Interviewer: The target is a bacterial anti-sigma factor antagonist: MIRIEHRTLGDVHILDIEGRITIGEGTLHFREAVHRVIQQGGRNVLLNLAGVTHMDSSGIGELVSAYTAVGNRGGRLKLLHVPPRVREVLTITKLATVFEAFDDEAAAVESFR

The starting nanobody, numbered sequentially, is: QVQLQESGGGLVQAGGSLRLSCAVSGSIFETLIMDWYRQAPGKQRELVASLLLGIPANYADSVKGRFTITRDNAKNTVYLQMNSLKPEDTAVYYCHAIGRSRVNPKKIASYWGQGTQVTVSS

Co-folded model of the target and the binder:
């Protein structure tokens, strides 16, 4: 089960994600949320992963797809509050260097300037 | 230029088996994720199986126990072994790869094959 809330700070679109980004509804809802931000013209996307409890290979794939989708529109996608388990997966899969990650929301928002 | 080439689709009777192959070419590209998707007429494209280095393969519930995704890293090729096929498995099957540029490791891209038709008759 996944819950996603969308908020904005200036021109930064923040998605607060809780639950599982896993094959099926989890990845579908995540993809829809990111695409909605892009459709609204959002170019600075910050994913708050503090509430993410699990991410499987399909969840990692959707995260990468979101990154590339935002990048194709001239935007940037960054991570906030990456949980230790998700960080471990990113390290094992050698994707940790792809994403810019923050532990402080204010710093993350400022980084888009 | 990165290309994905699917093969192995066709017509098969229910209960039968097929093996799909997808080869990824491109000299500056490190393949990180290789997936299979399918799309039945009038439906959204859905993930069938996903394989990422260092993580166990994932399968949609509808195919779990019947389909197996494997990867030959030397050939940069992913396979989908489809057993106990059902008419509901009829779809165009797409290979999908996500990879990283070896020249600029922060650059990552998603690539799709053109698809291969699988038709399962009763």
């Amino acid at each position: 089960m996944i819950r996603i809330e969308h908020r904005t700070l200036g021109d930064v679109h923040i998605l607060d994600i809780e639950g599982r980004i896993t094959i099926g509804e989890g990845t579908l809802h995540f993809r829809e949320a990111v695409h909605r931000v892009i459709q609204q013209g959002g170019r600075n996307v910050l994913l708050n992963l503090a509430g993410v409890t699990h991410m499987d290979s399909s969840g990692i794939g959707e995260l990468v797809s979101a990154y590339t989708a935002v990048g194709n529109r001239g935007g940037r996608l960054k991570l906030l509050h990456v949980p230790p388990r998700v960080r471990e997966v990113l390290t094992i899969t050698k994707l940790a260097t792809v994403f810019e990650a923050f532990d402080d929301e204010a710093a993350a928002v400022e980084s888009f300037r | 230029q990165v290309q994905l080439q699917e093969s192995g689709g066709g017509l098969v009777q229910a209960g039968g088996s097929l093996r799909l192959s997808c080869a990824v070419s491109g000299s500056i590209f490190e393949t990180l994720i290789m997936d299979w998707y399918r799309q039945a007429p009038g439906k959204q494209r859905e993930l069938v199986a996903s394989l990422l280095l260092g993580i166990p393969a994932n399968y949609a519930d509808s195919v779990k126990g019947r389909f197996t995704i494997t990867r030959d890293n030397a050939k940069n090729t992913v396979y989908l072994q489809m057993n106990s096929l059902k008419p509901e498995d009829t779809a165009v099957y797409y290979c999908h790869a996500i990879g990283r540029s070896r020249v600029n490791p922060k650059k990552i891209a998603s690539y799709w094959g053109q698809g291969t038709q699988v038709t399962v008759s009763s």

Designer: All structures and binding outcomes here are predictions, with no experiment behind them.

Interviewer: What do the binder edits L53E and Y59P do?

Designer: Predicted affinity decreases. These CDR2 residues only grazed the target, L53 at I92 and T93, Y59 at I23. The mutant has no reliable pose, so contacts explain little.

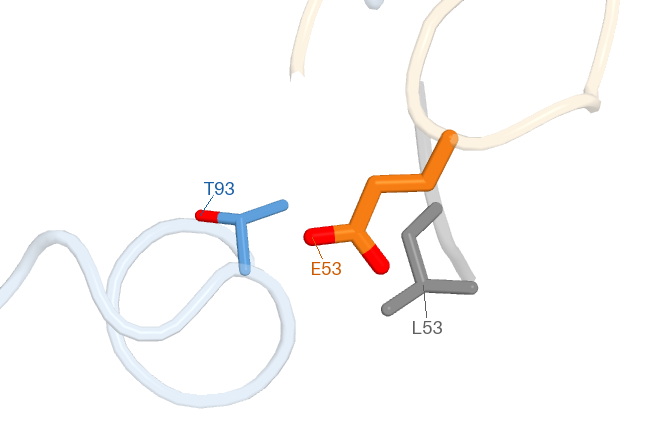
L53E near target T93, with the old side chain gray, the new one orange and target residues blue. Only one of the repeated predictions is pictured each time, with dashes for its possible hydrogen bonds; some don't hold up in repeat predictions, and the text doesn't count them.

Interviewer: What about R100Y and K106F in CDR3?

Designer: Predicted affinity decreases sharply. R100 lay against target K94 and hydrogen-bonded to its backbone, while K106 was peripheral. Two positive charges give way to aromatic rings, and the binder can no longer be placed confidently.

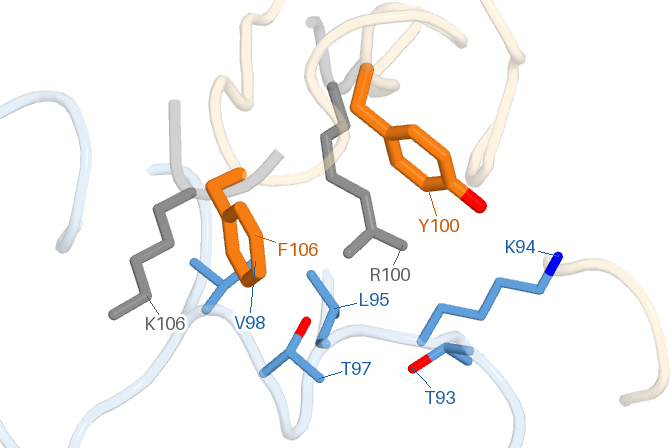
R100Y and K106F near target K94, T97 and V98.

Interviewer: And P56E with S110F?

Designer: Predicted affinity increases greatly, making this the parent sequence. S110 had no stable contact, whereas F110 rests on the target's helical V64, S65 and T68. E56 only brushes target D56 and S57. Covering that helix may outweigh two packing contacts lost elsewhere, though neither edit is tested alone.

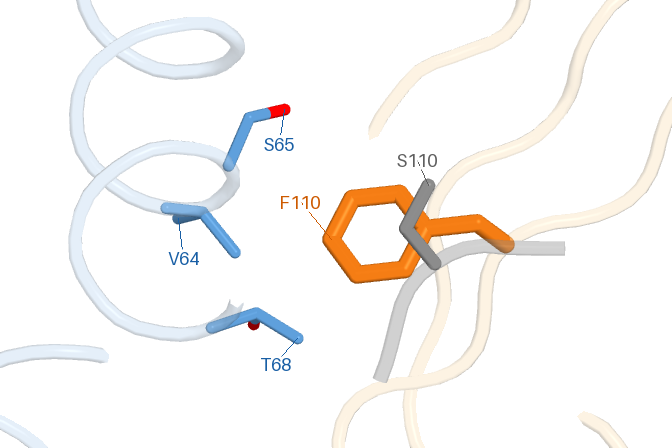
S110F beside target V64, S65 and T68.

Interviewer: How do L32K, L53F and Y59A fare?

Designer: They bring a large decrease in predicted affinity. L32 touched target L95, but K32 meets T93 instead, putting a charge near a hydrophobic patch. Binder positions 53 and 59 remain marginal. E56 also approaches the target's like-charged D56, which may add to the cost.

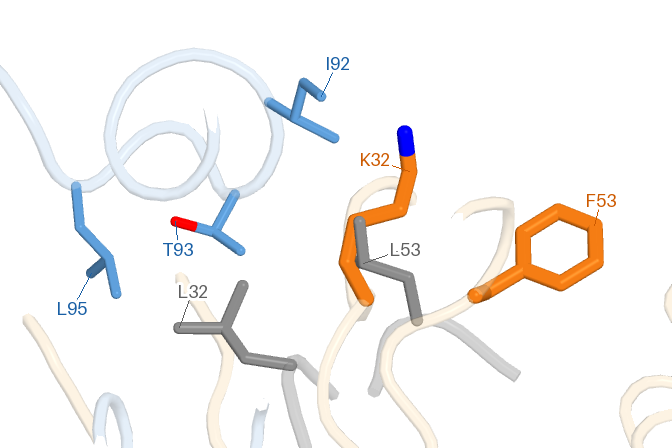
L32K and L53F near target I92, T93 and L95.

Interviewer: What happens with Y59D, I108T and F110Y?

Designer: Predicted affinity decreases steeply, and no trustworthy pose emerges. I108 and F110 both covered target V64, so hydroxyl groups may suit that surface poorly, but Y59D could also matter.

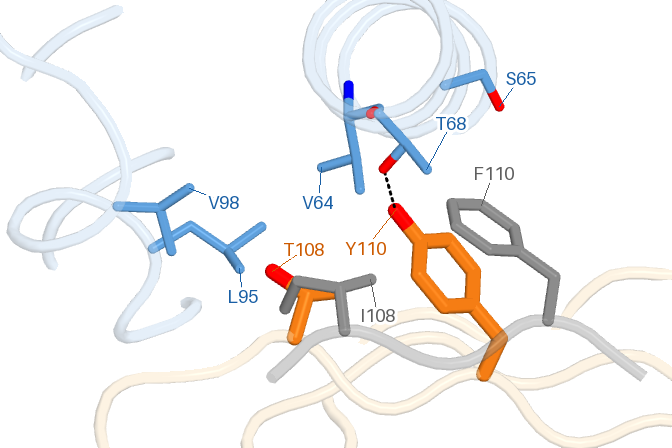
F110Y and I108T near target V64, S65 and T68.

Interviewer: And F29S with L32I, in CDR1?

Designer: Predicted affinity increases, and both edits enter the parent sequence. Position 29 has no lasting contact either way. I32 keeps leucine's contact with target L95 and adds T93, so its branching may fit better while staying hydrophobic.

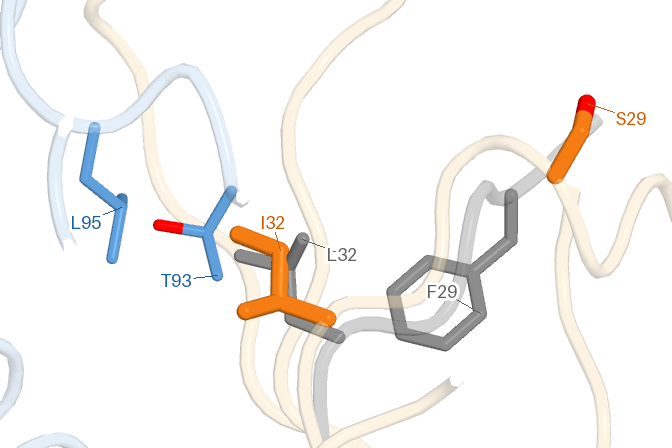
L32I and F29S, with target T93 and L95.

Interviewer: What of S50Q, N58H and F110H?

Designer: Expected affinity decreases greatly, with no dependable pose. S50 and N58 both hydrogen-bonded to target S57, and larger residues may disturb that geometry. Histidine also offers target V64 a more polar ring than F110 did.

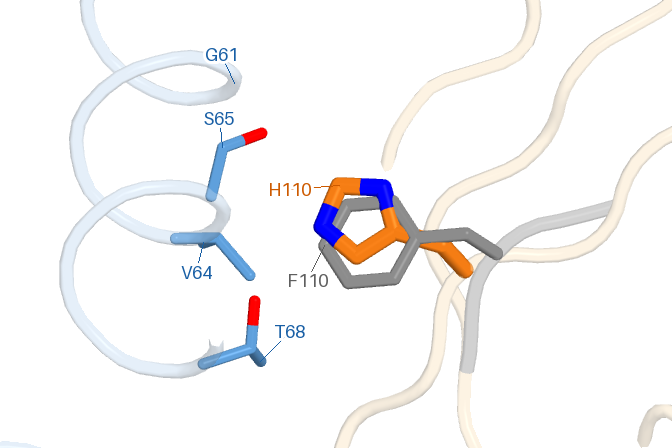
F110H near target V64, S65 and T68.

Interviewer: Suppose S50D comes with R100Y?

Designer: Predicted affinity decreases sharply. D50 still hydrogen-bonds to target S57 and adds the S58 backbone, while Y100 bonds to the backbone of target T93 and K94. However, binder E56 and N58 lose their bonds to the S57 backbone. The new bonds may not repay that disruption or the cost of burying a charge.

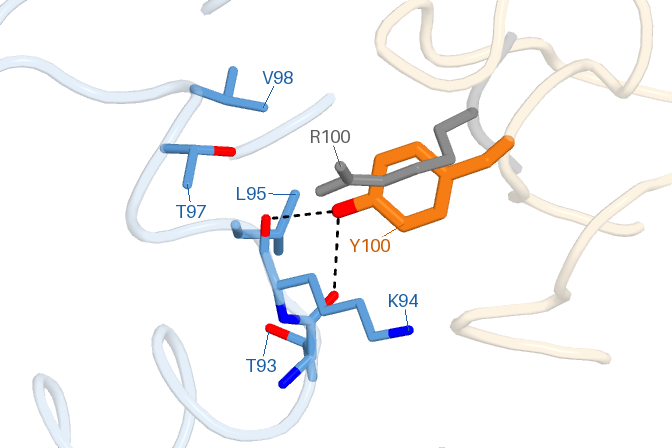
R100Y near target T93, K94 and L95.

Interviewer: How about I32L with I108S?

Designer: There is a large decrease in predicted affinity, and the pose becomes uncertain. Leucine undoes the earlier edit beside target T93 and L95, while serine removes hydrophobic bulk that covered target V64, plausibly leaving a gap.

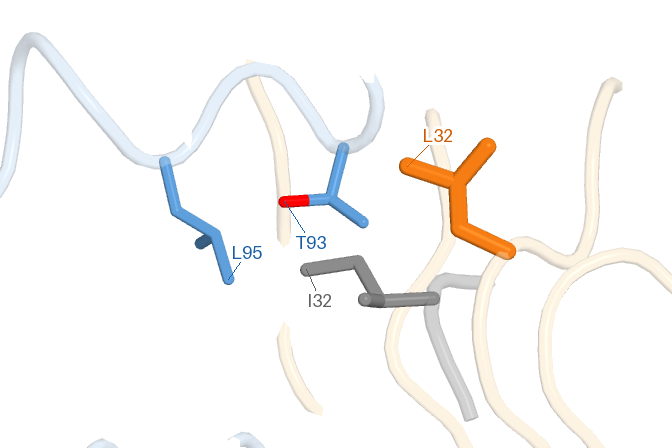
I32L beside target T93 and L95.

Interviewer: What do T31I, R100F and I108V give?

Designer: An increase in predicted affinity, so this mutant becomes the parent sequence. F100 gives up arginine's hydrogen bond but lies across target K94, L95 and V98, suggesting that this patch favors a nonpolar ring. V108 retains target V64, I31 makes no consistent contact, and binder E30 now meets target K94. The edits' shares cannot be separated.

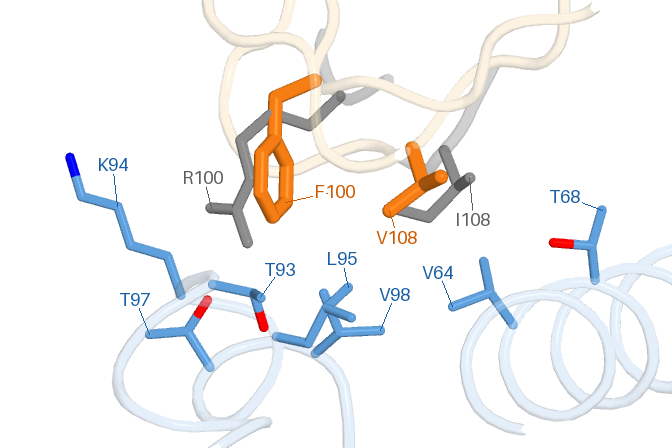
R100F and I108V near target V64, K94, L95 and V98.

Interviewer: And two tyrosines, F100Y and V108Y?

Designer: Predicted affinity decreases. Y100 hydrogen-bonds to the target backbone from T93 to L95 but stops packing against L95 and V98. Y108 keeps target V64 and gains Y67 and a hydrogen bond to T68. These additions apparently do not compensate for the lost hydrophobic fit.

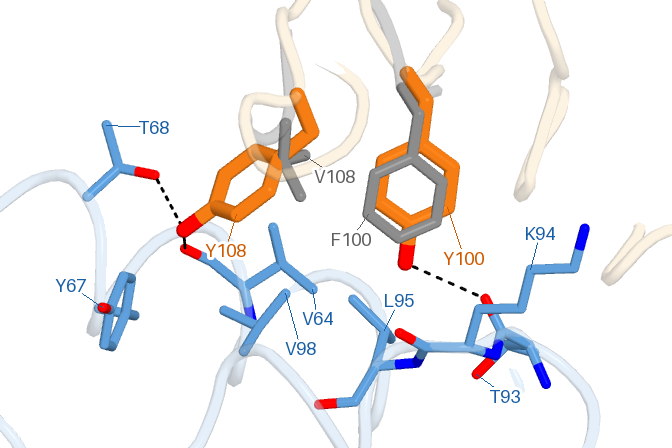
F100Y and V108Y near target V64, Y67, T68 and K94.

Interviewer: What about I33V and E56D?

Designer: Modelled affinity decreases. Each side chain is one carbon shorter and seems to lack the reach. V33 loses target I60, and binder D56 loses packing with target D56 and the bond to the S57 backbone. Binder N58 loses its bond to that backbone too.

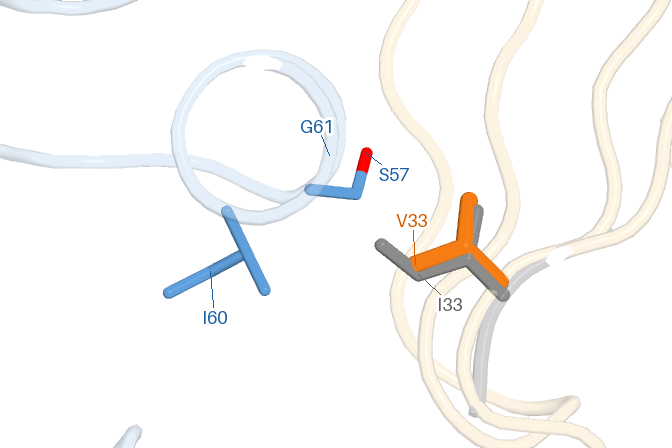
I33V near target S57, I60 and G61.

Interviewer: How does the mutant with E56S, Y59M and F100A do?

Designer: Its predicted affinity decreases greatly. Alanine no longer reaches target K94, L95 or V98, and binder E30 loses its salt bridge to K94. S56 merely skims target S57, while M59 stays marginal. Two parts of the interface thus appear to loosen together.

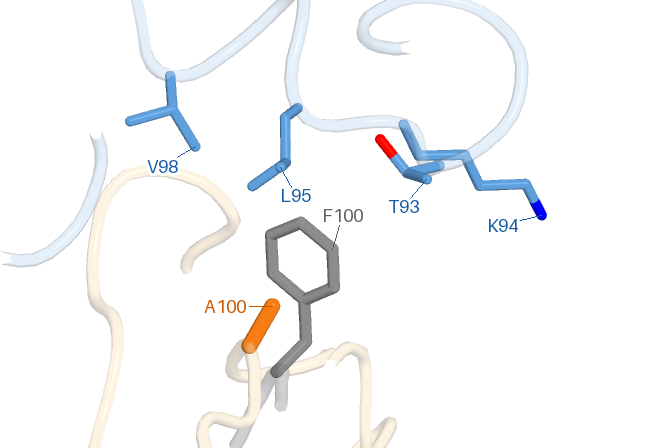
F100A near target K94, L95 and V98.

Interviewer: And N58Y with I98Q?

Designer: Predicted affinity decreases steeply, leaving no credible pose. Tyrosine probably cannot reproduce N58's two hydrogen bonds to target S57. Glutamine also puts a polar group where I98 sat against target G61.

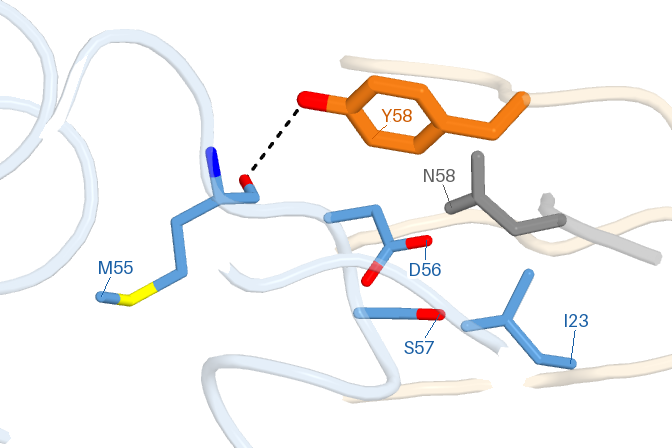
N58Y near target I23, D56 and S57.

Interviewer: What follows from V108L and F110L?

Designer: Predicted affinity is essentially unchanged, and the parent sequence stays. L110 covers the same target residues as phenylalanine, while L108 extends from target V64 to Y67, L95 and V98. This region seems to accept several hydrophobic shapes, without extra contacts guaranteeing a gain.

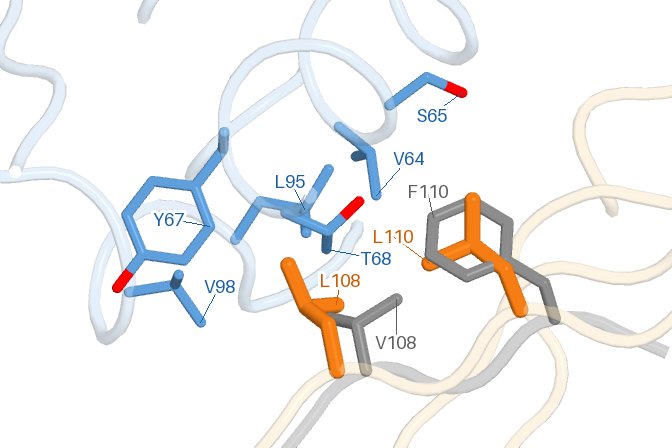
V108L and F110L near target V64, Y67 and T68.

Interviewer: What if N58Y is paired with V108S?

Designer: A large decrease in predicted affinity follows, without a reliable pose. The edits may compromise both the hydrogen bonds to target S57 and the nonpolar cover over target V64.

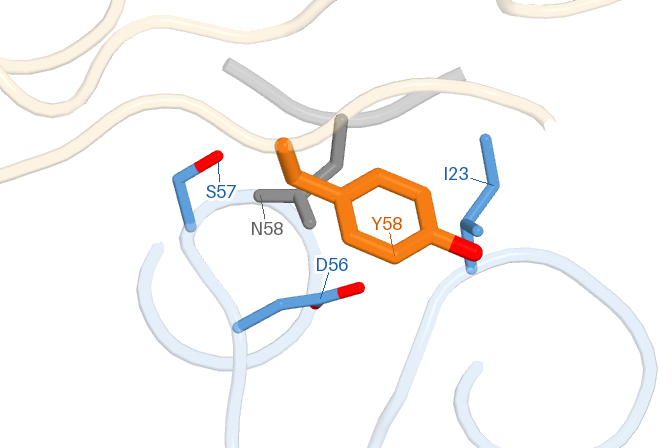
N58Y beside target I23, D56 and S57.

Interviewer: And I32V, S50Y and L52F?

Designer: Computed affinity decreases sharply, and the binder's placement is unresolved. S50 and L52 both met target S57, where two rings could cause crowding. Valine also trims the side chain that reached target T93 and L95.

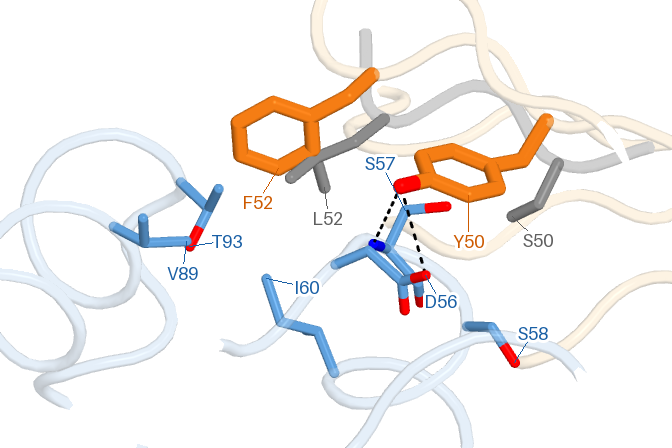
L52F and S50Y near target D56, S57 and S58.

Interviewer: How about S50N with F100Q?

Designer: Predicted affinity decreases greatly. Q100 hydrogen-bonds to target T97 and the K94 backbone, but the ring's packing and binder E30's salt bridge disappear. N50 bonds to target S57 and S58, yet binder N58 loses its bond to the S57 backbone, as happened with D50. Again, new polar contacts seem a poor exchange.

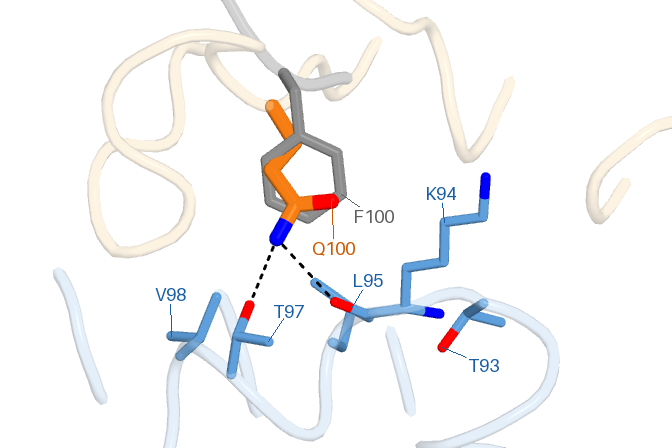
F100Q near target K94, L95 and T97.

Interviewer: Which design comes out best overall?

Designer: The one carrying F29S, T31I, L32I, P56E, R100F, I108V and S110F, with predicted affinity far above the start: QVQLQESGGGLVQAGGSLRLSCAVSGSISEIIIMDWYRQAPGKQRELVASLLLGIEANYADSVKGRFTITRDNAKNTVYLQMNSLKPEDTAVYYCHAIGFSRVNPKKVAFYWGQGTQVTVSS

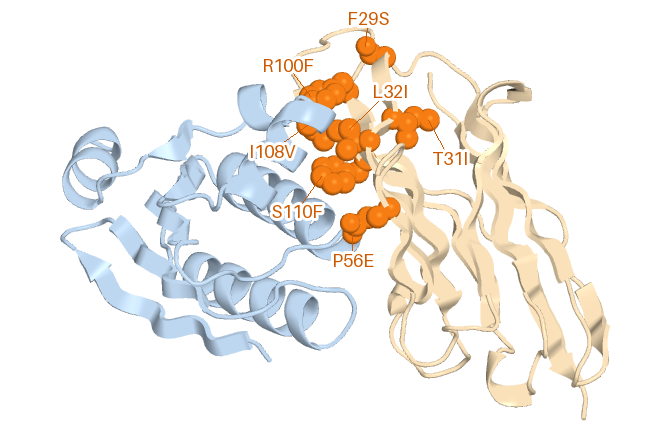
The final complex, with the target pale blue, the binder pale orange and side chains that differ from the start as orange spheres.

Interviewer: What does this target want from a binder?

Designer: The predictions favor hydrophobic packing beside a compact polar network. Binder F100 covers target K94, L95 and V98, with E30 forming a salt bridge to K94. An aliphatic residue at binder 108 and phenylalanine or leucine at 110 cover the helix around target V64. Binder isoleucines 32, 33 and 98 meet target L95, I60 and G61 respectively. Around target S57, the preference is for small S50, N58 and the long E56, all making hydrogen bonds.

The predictions argue against enlarging binder 50 or 58, shortening 33 or 56, stripping 100 down to alanine, and putting polar groups at 32, 100, 108 or 110, even when they add hydrogen bonds. Since every mutant combines edits, these preferences for single positions remain inferences.